# A minibinder against the organic hydroperoxide resistance regulator of Variovorax

The target is the organic hydroperoxide resistance transcriptional regulator from an unclassified Variovorax.

Target sequence: MSTTFAHRNLPRLLLQAREAVMAHTRPSLREHSLSDQQWRVLRVLGEHGAVETGRVAREAFILGPSLTGVLSRMERDGLIQRSRHPDDQRSTMIEATAQGRKLVKRLSTTIEAHYDWMEQKLGKAKLMQVYALLDELIALEQP

Starting minibinder: MEILFKLEGEDLKMYALKKDGKFYFWVNNGILEGTIELTEEAVKEFEEDPHDAFEESYYKFLLQQ

The two are predicted to dock like this:
């Protein structure tokens, strides 16, 4: 029997790990009528402030065909607002509203509790190693 | 066959569809194509938030590959 692959399927393993982590927070997001995609958008905006639409998609990992629909629903729900760059009308900027930022603050306690639980189960040192190794993998990325 | 929801981009196409009284999620991402069966509860999630339901179904499909 030949061995086709010497290494484990790392991309699939990372996808499985991502789903396992997200499953702990998904019910809390659903209680506030948020999808995982919407939460990722709010997290990006909280970290960077107002950003161009394309950057939101890349940083929040929004599936391309979903971008307009996801953002339009969030705008309808009062969580984000759009504006045009004053010097480039083709650039659309996205930013969280006060309502969106308040929602993030409300959820942060519950979301952090899920991370505290994970830290308790894995141990602080192991969790810090996970973060560091993921950072190293990301840093291998080529332009 | 009846398409209930669709989400189409240049390189990613996804449908929620009904055929012979059953519900399915279909996807073609340019590399993989396939289906998974949807429950009636899953179809309700498409009605509430189709983008969320499409993402969830897509990752479920990928994990089954």
């Amino acid at each position: 029997m030949s061995t086709t692959f010497a290494h484990r399927n790392l991309p699939r393993l990372l996808l499985q790990a991502r789903e396992a982590v997200m499953a702990h927070t998904r019910p809390s997001l659903r209680e506030h009528s948020l999808s995982d995609q919407q939460w990722r958008v709010l997290r990006v905006l909280g970290e960077h402030g107002a950003v161009e639409t394309g950057r939101v998609a890349r940083e929040a990992f929004i599936l391309g065909p979903s971008l307009t629909g996801v953002l339009s629903r969030m705008e309808r729900d009062g969580l984000i607002q759009r504006s045009r760059h004053p010097d480039d009308q083709r650039s659309t900027m996205i930013e969280a509203t006060a309502q969106g930022r308040k929602l993030v603050k409300r959820l942060s306690t519950t979301i952090e509790a899920h991370y505290d639980w994970m830290e308790q189960k894995l141990g602080k040192a192991k969790l810090m190693q996970v973060y560091a190794l993921l950072d190293e993998l990301i840093a291998l990325e080529q332009p | 066959m009846e398409i209930l929801f669709k989400l189409e981009g240049e390189d990613l196409k996804m449908y929620a569809l009904k055929k012979d009284g059953k519900f399915y999620f279909w996807v073609n991402n340019g590399i993989l194509e396939g289906t998974i069966e949807l429950t009636e509860e899953a179809v309700k999630e498409f009605e509430e938030d189709p983008h969320d339901a499409f993402e969830e179904s897509y990752y479920k499909f990928l994990l089954q590959q």

All structures and effects on binding described here are inferred by computation, and none is measured.

## The start of the second helix

The first variant changes binder His51 to Asp. Near the start of the binder's second helix, the histidine lies against target Ser66, Gly69 and Val70, hydrogen bonds to Ser66, and makes a backbone hydrogen bond with Gln37. Predicted affinity rises, and this variant becomes the reference, the design on which further swaps are made and judged. Asp51 keeps these contacts and adds a salt bridge to target Arg73, although binder Glu45 loses its bridge to target Arg30. A short acid probably suits the site because it pairs with the arginine without giving up the existing hydrogen bonds.

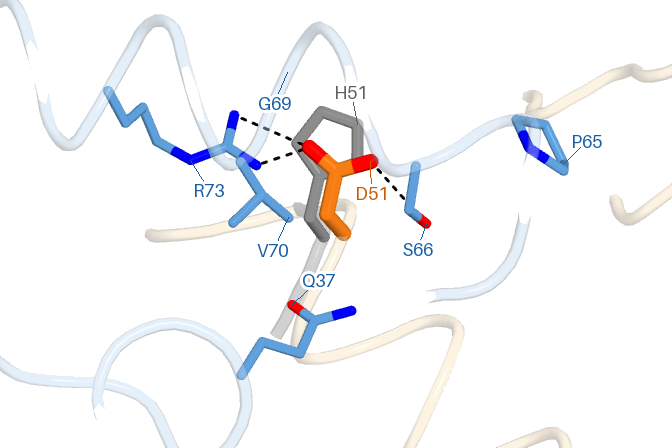
His51 to Asp beside target Gln37, Ser66, Val70 and Arg73, with the old side chain gray, the new one orange and target residues blue. Throughout, dashed lines are the polar contacts of just the one model drawn; the description keeps to bonds found in a majority of the models.

## The strands and the first helix

Three strand swaps come together next: Leu7 to Met, Glu8 to Lys and Glu33 to Ser. Leu7 rests on target Pro65 and Ser66, Glu8 grazes Pro65, and Glu33 has no lasting contact with the target. Computed binding goes down sharply, so the reference stands. The new residues touch much what the old ones did, and Asp51 loses its backbone hydrogen bond with target Gln37. These small differences hardly explain so large a drop, and no single swap can be blamed.

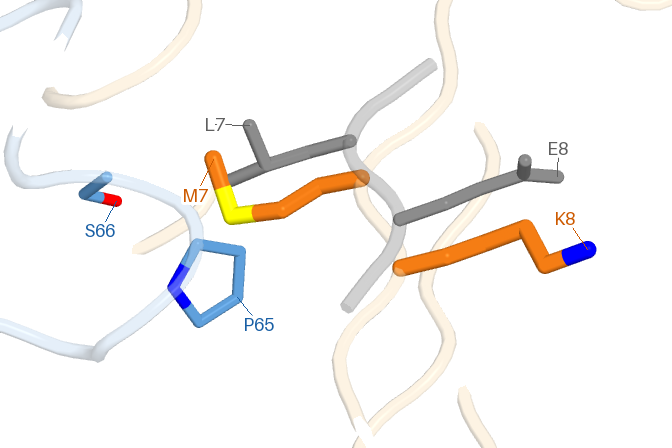
Leu7 to Met and Glu8 to Lys, with target Pro65 and Ser66.

Ala42 to Val alters a position in the binder's first helix that does not engage the target. The variant ranks about level with the reference and is not kept. Valine makes no regular contact either, so its added bulk seems irrelevant to the interface.

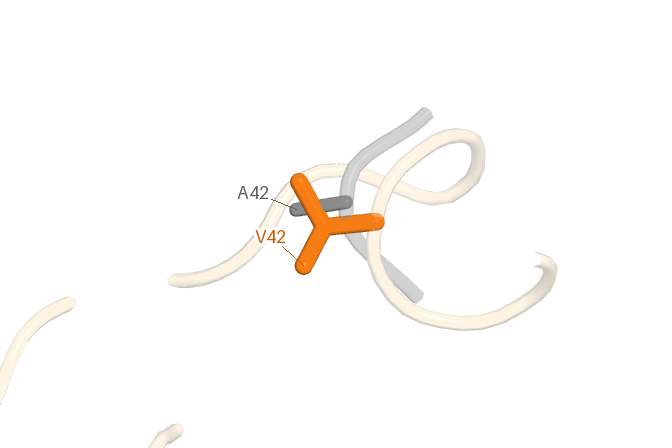
Ala42 to Val, with no target residue near enough to be drawn.

## Along the second helix and its flanks

Binder Glu55, midway along the second helix, lies against target Gln37 and forms a salt bridge with Arg40. Swapping Glu55 to Trp is strongly disfavored by the calculation, and the swap is dropped. The complex can no longer be modelled reliably, so no new contacts can be described. Removing the negative charge beside Arg40 is a plausible cause, perhaps compounded by the size of the indole ring.

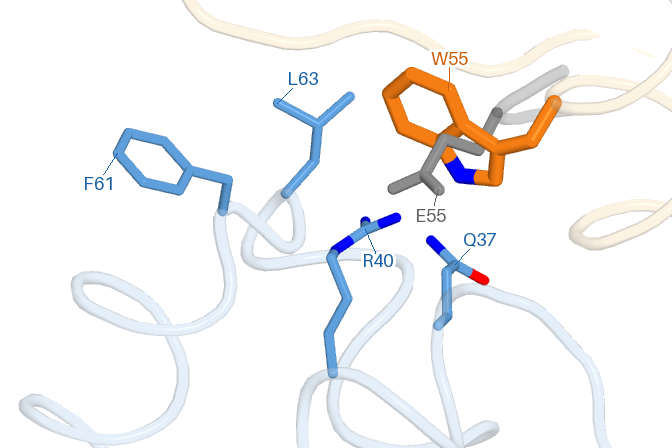
Glu55 to Trp, with target Gln37, Arg40, Phe61 and Leu63.

At the far end of the helix, binder Leu63 is swapped to His. The leucine sits against target Leu15 and Gln16 and makes a backbone hydrogen bond with Arg12. This variant is predicted to bind more weakly and is set aside. Histidine keeps the backbone bond, leans on Arg12 and Gln16, and gains a hydrogen bond to Gln16, but it leaves Leu15. The new polar bond apparently fails to repay the lost hydrophobic contact.

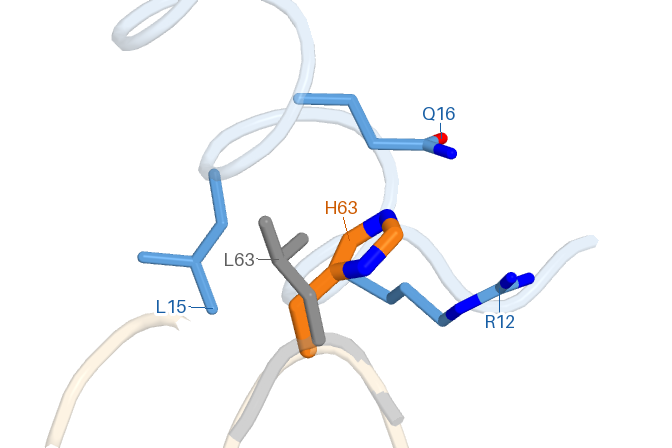
Binder Leu63 to His, with target Arg12, Leu15 and Gln16.

The next variant combines Glu48 to Trp, Asp52 to Gln and binder Leu63 to Ile. In the reference, Glu48 of the first helix has no persistent partner on the target. Asp52 touches target Ser35 and makes a backbone hydrogen bond with Gln37, while Leu63 meets Arg12, Leu15 and Gln16 as before. The variant ranks better, and all three swaps enter the reference.

Trp48 spreads across target Arg30 and the loop of Ser33, Leu34 and Ser35. Gln52 retains the aspartate's contacts and adds hydrogen bonds to target Asp36 and to the backbone of Asp36 and Gln37. Ile63 stays against Leu15 and Gln16 but loses the bond with Arg12. Elsewhere, binder Glu55 gains a salt bridge to target Arg18, and binder Glu56 gains one to Arg26 while coming close to the like-charged Asp36. The broad aromatic contact and the new polar bonds could both help, but this variant cannot divide the credit.

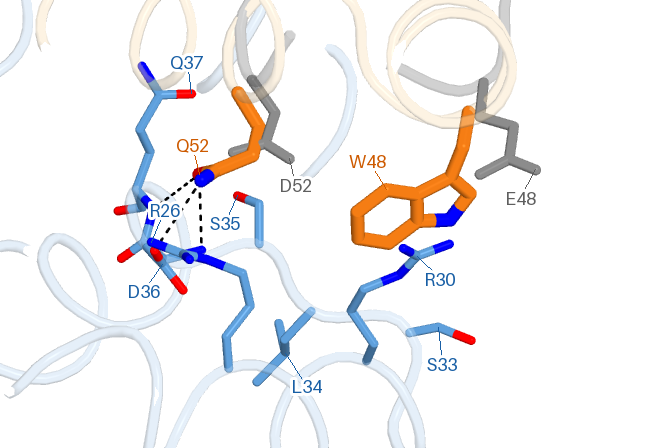
Asp52 to Gln and Glu48 to Trp, with target Arg30 and the stretch from Ser33 to Gln37.

## The central polar contacts and their neighbors

Binder Glu55 now bridges target Arg18 and Arg40 and hydrogen bonds to Gln37. With Glu55 to Asn, predicted affinity falls, and the glutamate is retained. Asparagine still touches Gln37 but forms neither the salt bridges nor the hydrogen bond, and binder Gln52 loses its backbone bond with Gln37. A shorter, neutral side chain seems a poor match for a site flanked by arginines.

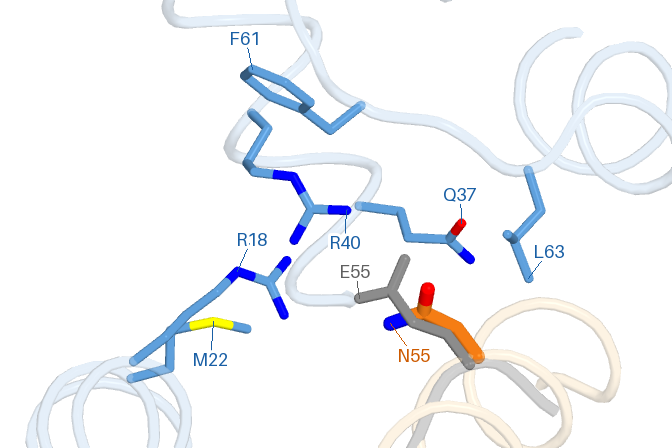
Glu55 to Asn, with target Arg18, Gln37 and Arg40.

Met14 to Phe, Asp51 to Gln and Glu55 to Gln are then made together. Met14, on the binder's second strand, only brushes target Leu63. Asp51 engages target Gln37, Ser66, Val70 and Arg73, and Glu55 engages Arg18, Gln37 and Arg40. The variant ranks far worse and is discarded. Phe14 settles against target Leu63, Gln51 keeps the hydrogen bond to Ser66, and Gln55 bonds to Gln37 and the backbone of Phe61. Neither glutamine can form a salt bridge, however, and binder Glu56 also loses its bridge to target Arg26. The lost charge pairing probably outweighs the added contacts, though the swaps are not separated here.

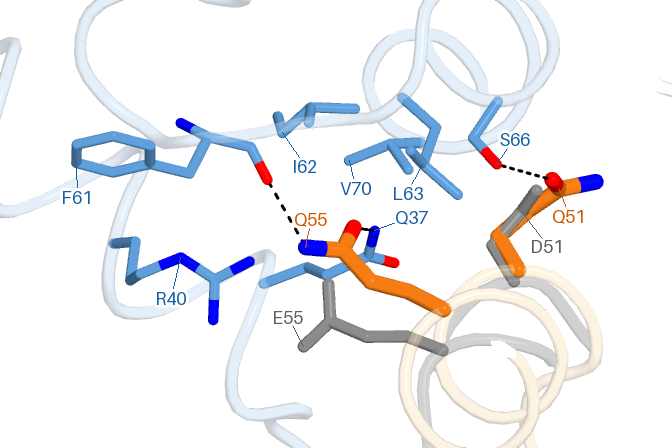
Asp51 to Gln and Glu55 to Gln, with target Gln37, Arg40, Phe61, Ser66 and Val70.

Another variant alters the same positions, with Met14 to Ser, Asp51 to Gln and Glu55 to Thr. It again replaces the light touch on target Leu63 and the acids facing Arg73, Arg18 and Arg40. Computed binding drops steeply, and the reference is unchanged. No dependable binding geometry emerges. Loss of both acids is the feature shared with the preceding variant and a likely cause, although Ser14 may contribute.

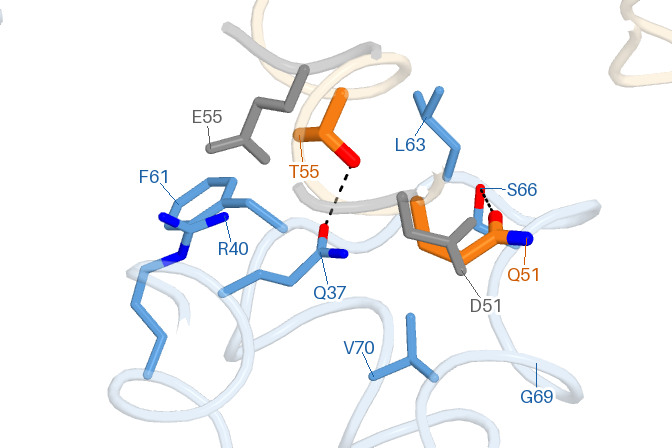
Asp51 to Gln and Glu55 to Thr, with target Gln37, Arg40, Ser66 and Val70.

Asp51 to Glu lengthens by one methylene the binder residue that bonds with target Gln37, Ser66 and Arg73. The calculation disfavors this swap, and Asp51 stays. Glutamate lies against Ser66, Gly69 and Val70 but loses the hydrogen bonds and the salt bridge. Charge alone therefore appears insufficient here, and the shorter side chain probably places the carboxylate where its partners can reach it.

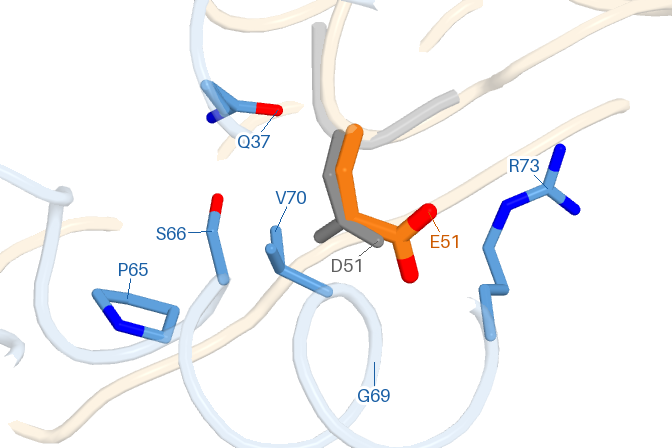
Asp51 to Glu, with target Gln37, Ser66, Val70 and Arg73.

Met14 to Lys is next combined with Pro50 to Leu and Glu56 to Leu, both in the second helix. Met14 skims target Leu63, Pro50 skims Arg73, and Glu56 pairs with Arg26 near Asp36. The variant is predicted to bind much more weakly and is not carried forward. Lys14 hydrogen bonds to the backbone of target Pro65, Leu50 makes no lasting contact, and Leu56 only grazes Arg26. Binder Leu7 leaves target Pro65 and Ser66, while binder Phe54 comes against target Leu63 and Pro65. This rearrangement suggests that the binder sits differently, but the responsible swap cannot be identified.

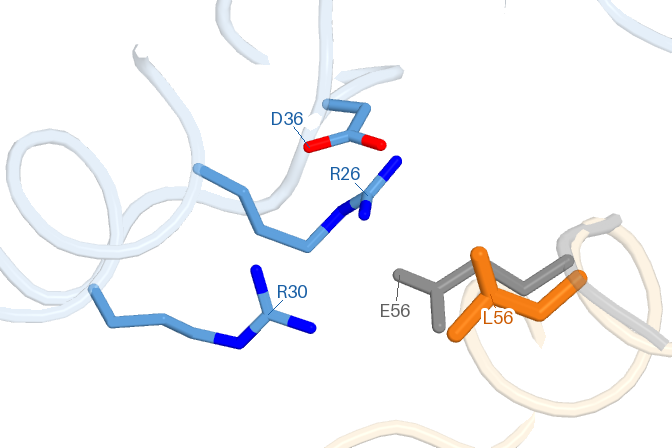
Glu56 to Leu, with target Arg26, Arg30 and Asp36.

## The rim of the interface

Binder Trp48 covers target Arg30, Ser33, Leu34 and Ser35. The variant with Trp48 to Lys ranks worse, so tryptophan remains. Lysine gives up that whole surface and brings a positive charge close to Arg30, while binder Asp49 no longer rests on target Arg73. The result supports a role for the aromatic ring, although lost contact and charge repulsion cannot be told apart.

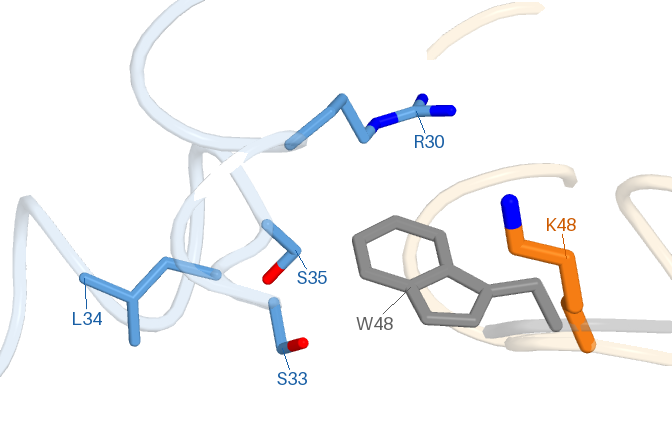
Trp48 to Lys, with target Arg30, Ser33, Leu34 and Ser35.

Tyr58 to Ile replaces a residue of the binder's second helix that lies against target Leu63. Predicted affinity hardly moves, and the swap is not adopted. Isoleucine makes no consistent contact, and binder Leu12 also parts from target Leu63. These contacts seem to contribute little.

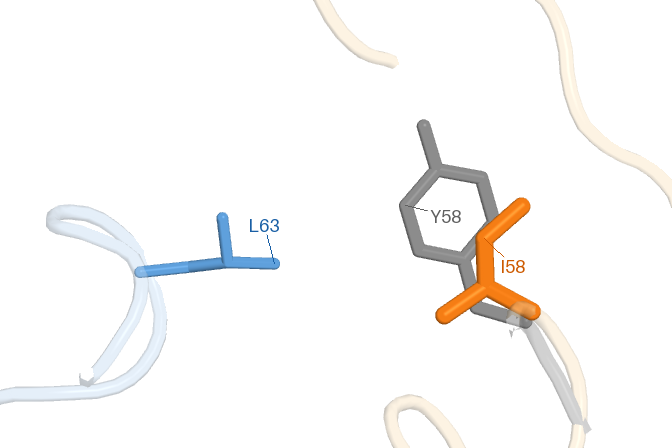
Tyr58 to Ile, with target Leu63.

Glu56 to Asp shortens the binder acid that forms a salt bridge with target Arg26 and lies near Asp36. Computed binding goes up, and this variant becomes the reference. Asp56 loses the bridge and remains close to Asp36. Binder Gln52 gains contact with target Gln37 but loses its hydrogen bond to the Asp36 side chain, and binder Tyr59 leaves target Leu15. The contacts do not explain the gain, though it suggests that the Arg26 bridge is dispensable.

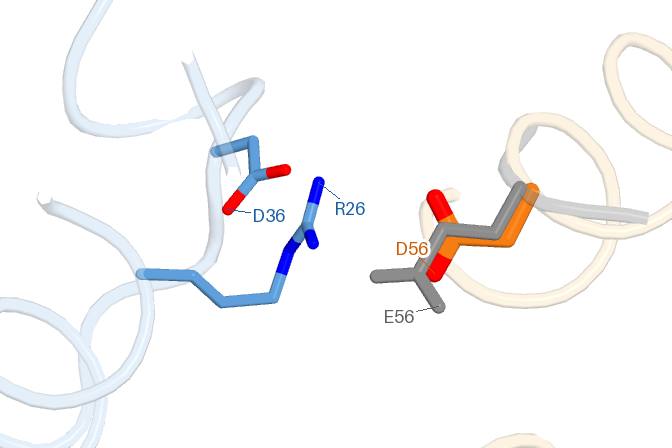
Glu56 to Asp, with target Arg26 and Asp36.

## The first strand and the adjoining loop

Glu8 to Lys is now made alone, at the binder position that grazes target Pro65. The calculation is essentially indifferent, and Glu8 is kept. Lysine touches Pro65 just as lightly. Although the reference has changed in the meantime, this suggests that the earlier drop with three strand swaps owed more to Met7, Ser33 or the combination than to Lys8 itself.

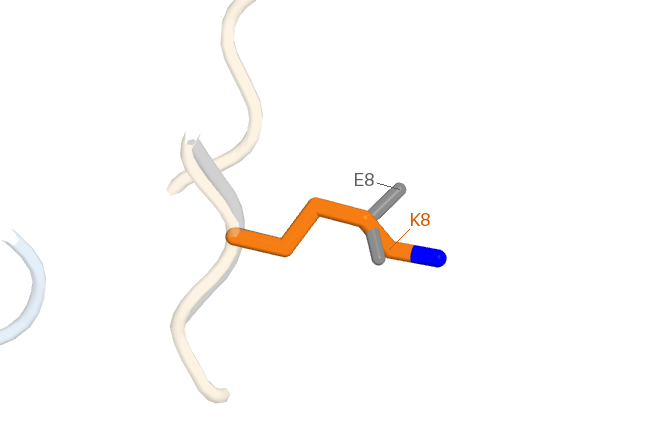
Glu8 to Lys, with no target residue within drawing distance.

Asp11 to Lys reverses a charge in a binder loop, at a residue with no stable target contact. The variant ranks about the same, and the reference stands. Lysine also stays clear of the target, which probably explains why the charge matters so little.

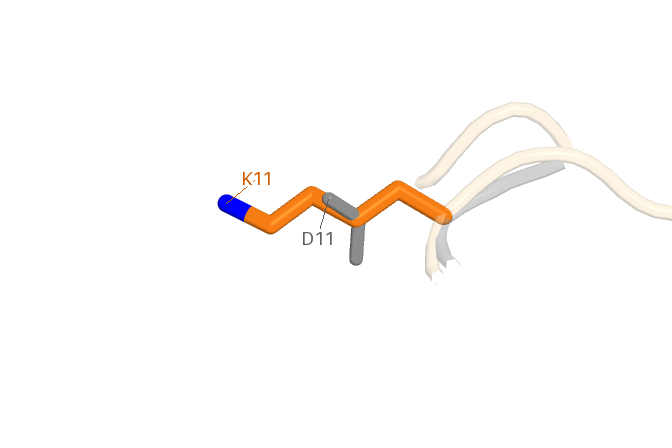
Asp11 to Lys, with no target residue close enough to appear.

## The resulting interface

The best design carries Glu48 to Trp, His51 to Asp, Asp52 to Gln, Glu56 to Asp and Leu63 to Ile. It ranks far better than the starting minibinder, and its interface is predicted with confidence.

Final sequence: MEILFKLEGEDLKMYALKKDGKFYFWVNNGILEGTIELTEEAVKEFEWDPDQAFEDSYYKFLIQQ

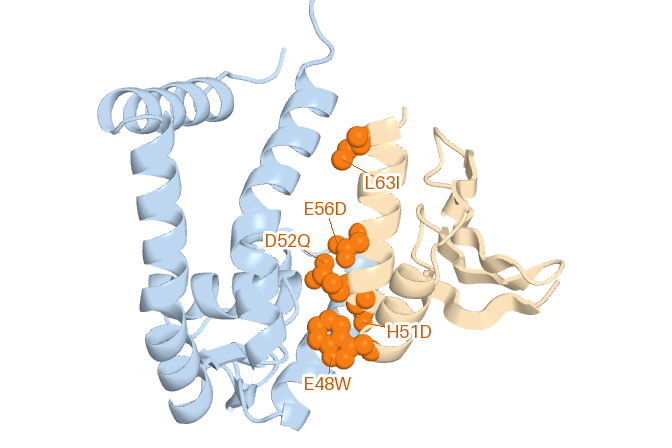
The whole final complex, with the target pale blue, the binder pale orange and side chains that differ from the start as orange spheres.

The predictions favor a binder that presents well-placed acids to this target's arginines. Binder positions 51 and 55 appear to carry the interface. Position 51 prefers aspartate, which reaches target Ser66 and Arg73, and position 55 prefers glutamate, which spans Arg18, Gln37 and Arg40. Around them, the calculation favors a broad aromatic side chain at 48 over the target's loop from Ser33 to Ser35, an aliphatic one at 63 against target Leu15, and aspartate over glutamate at 56. Glutamine at 52 fits the target backbone at Asp36 and Gln37, although its contribution is never isolated.

Binder positions 8, 11, 42 and 58 tolerate the single swaps tried. The changes to avoid, according to the predictions, are removing the charge at 55, lengthening the acid at 51, placing lysine at 48 beside target Arg30, and trading the hydrophobic contact at 63 for a polar one.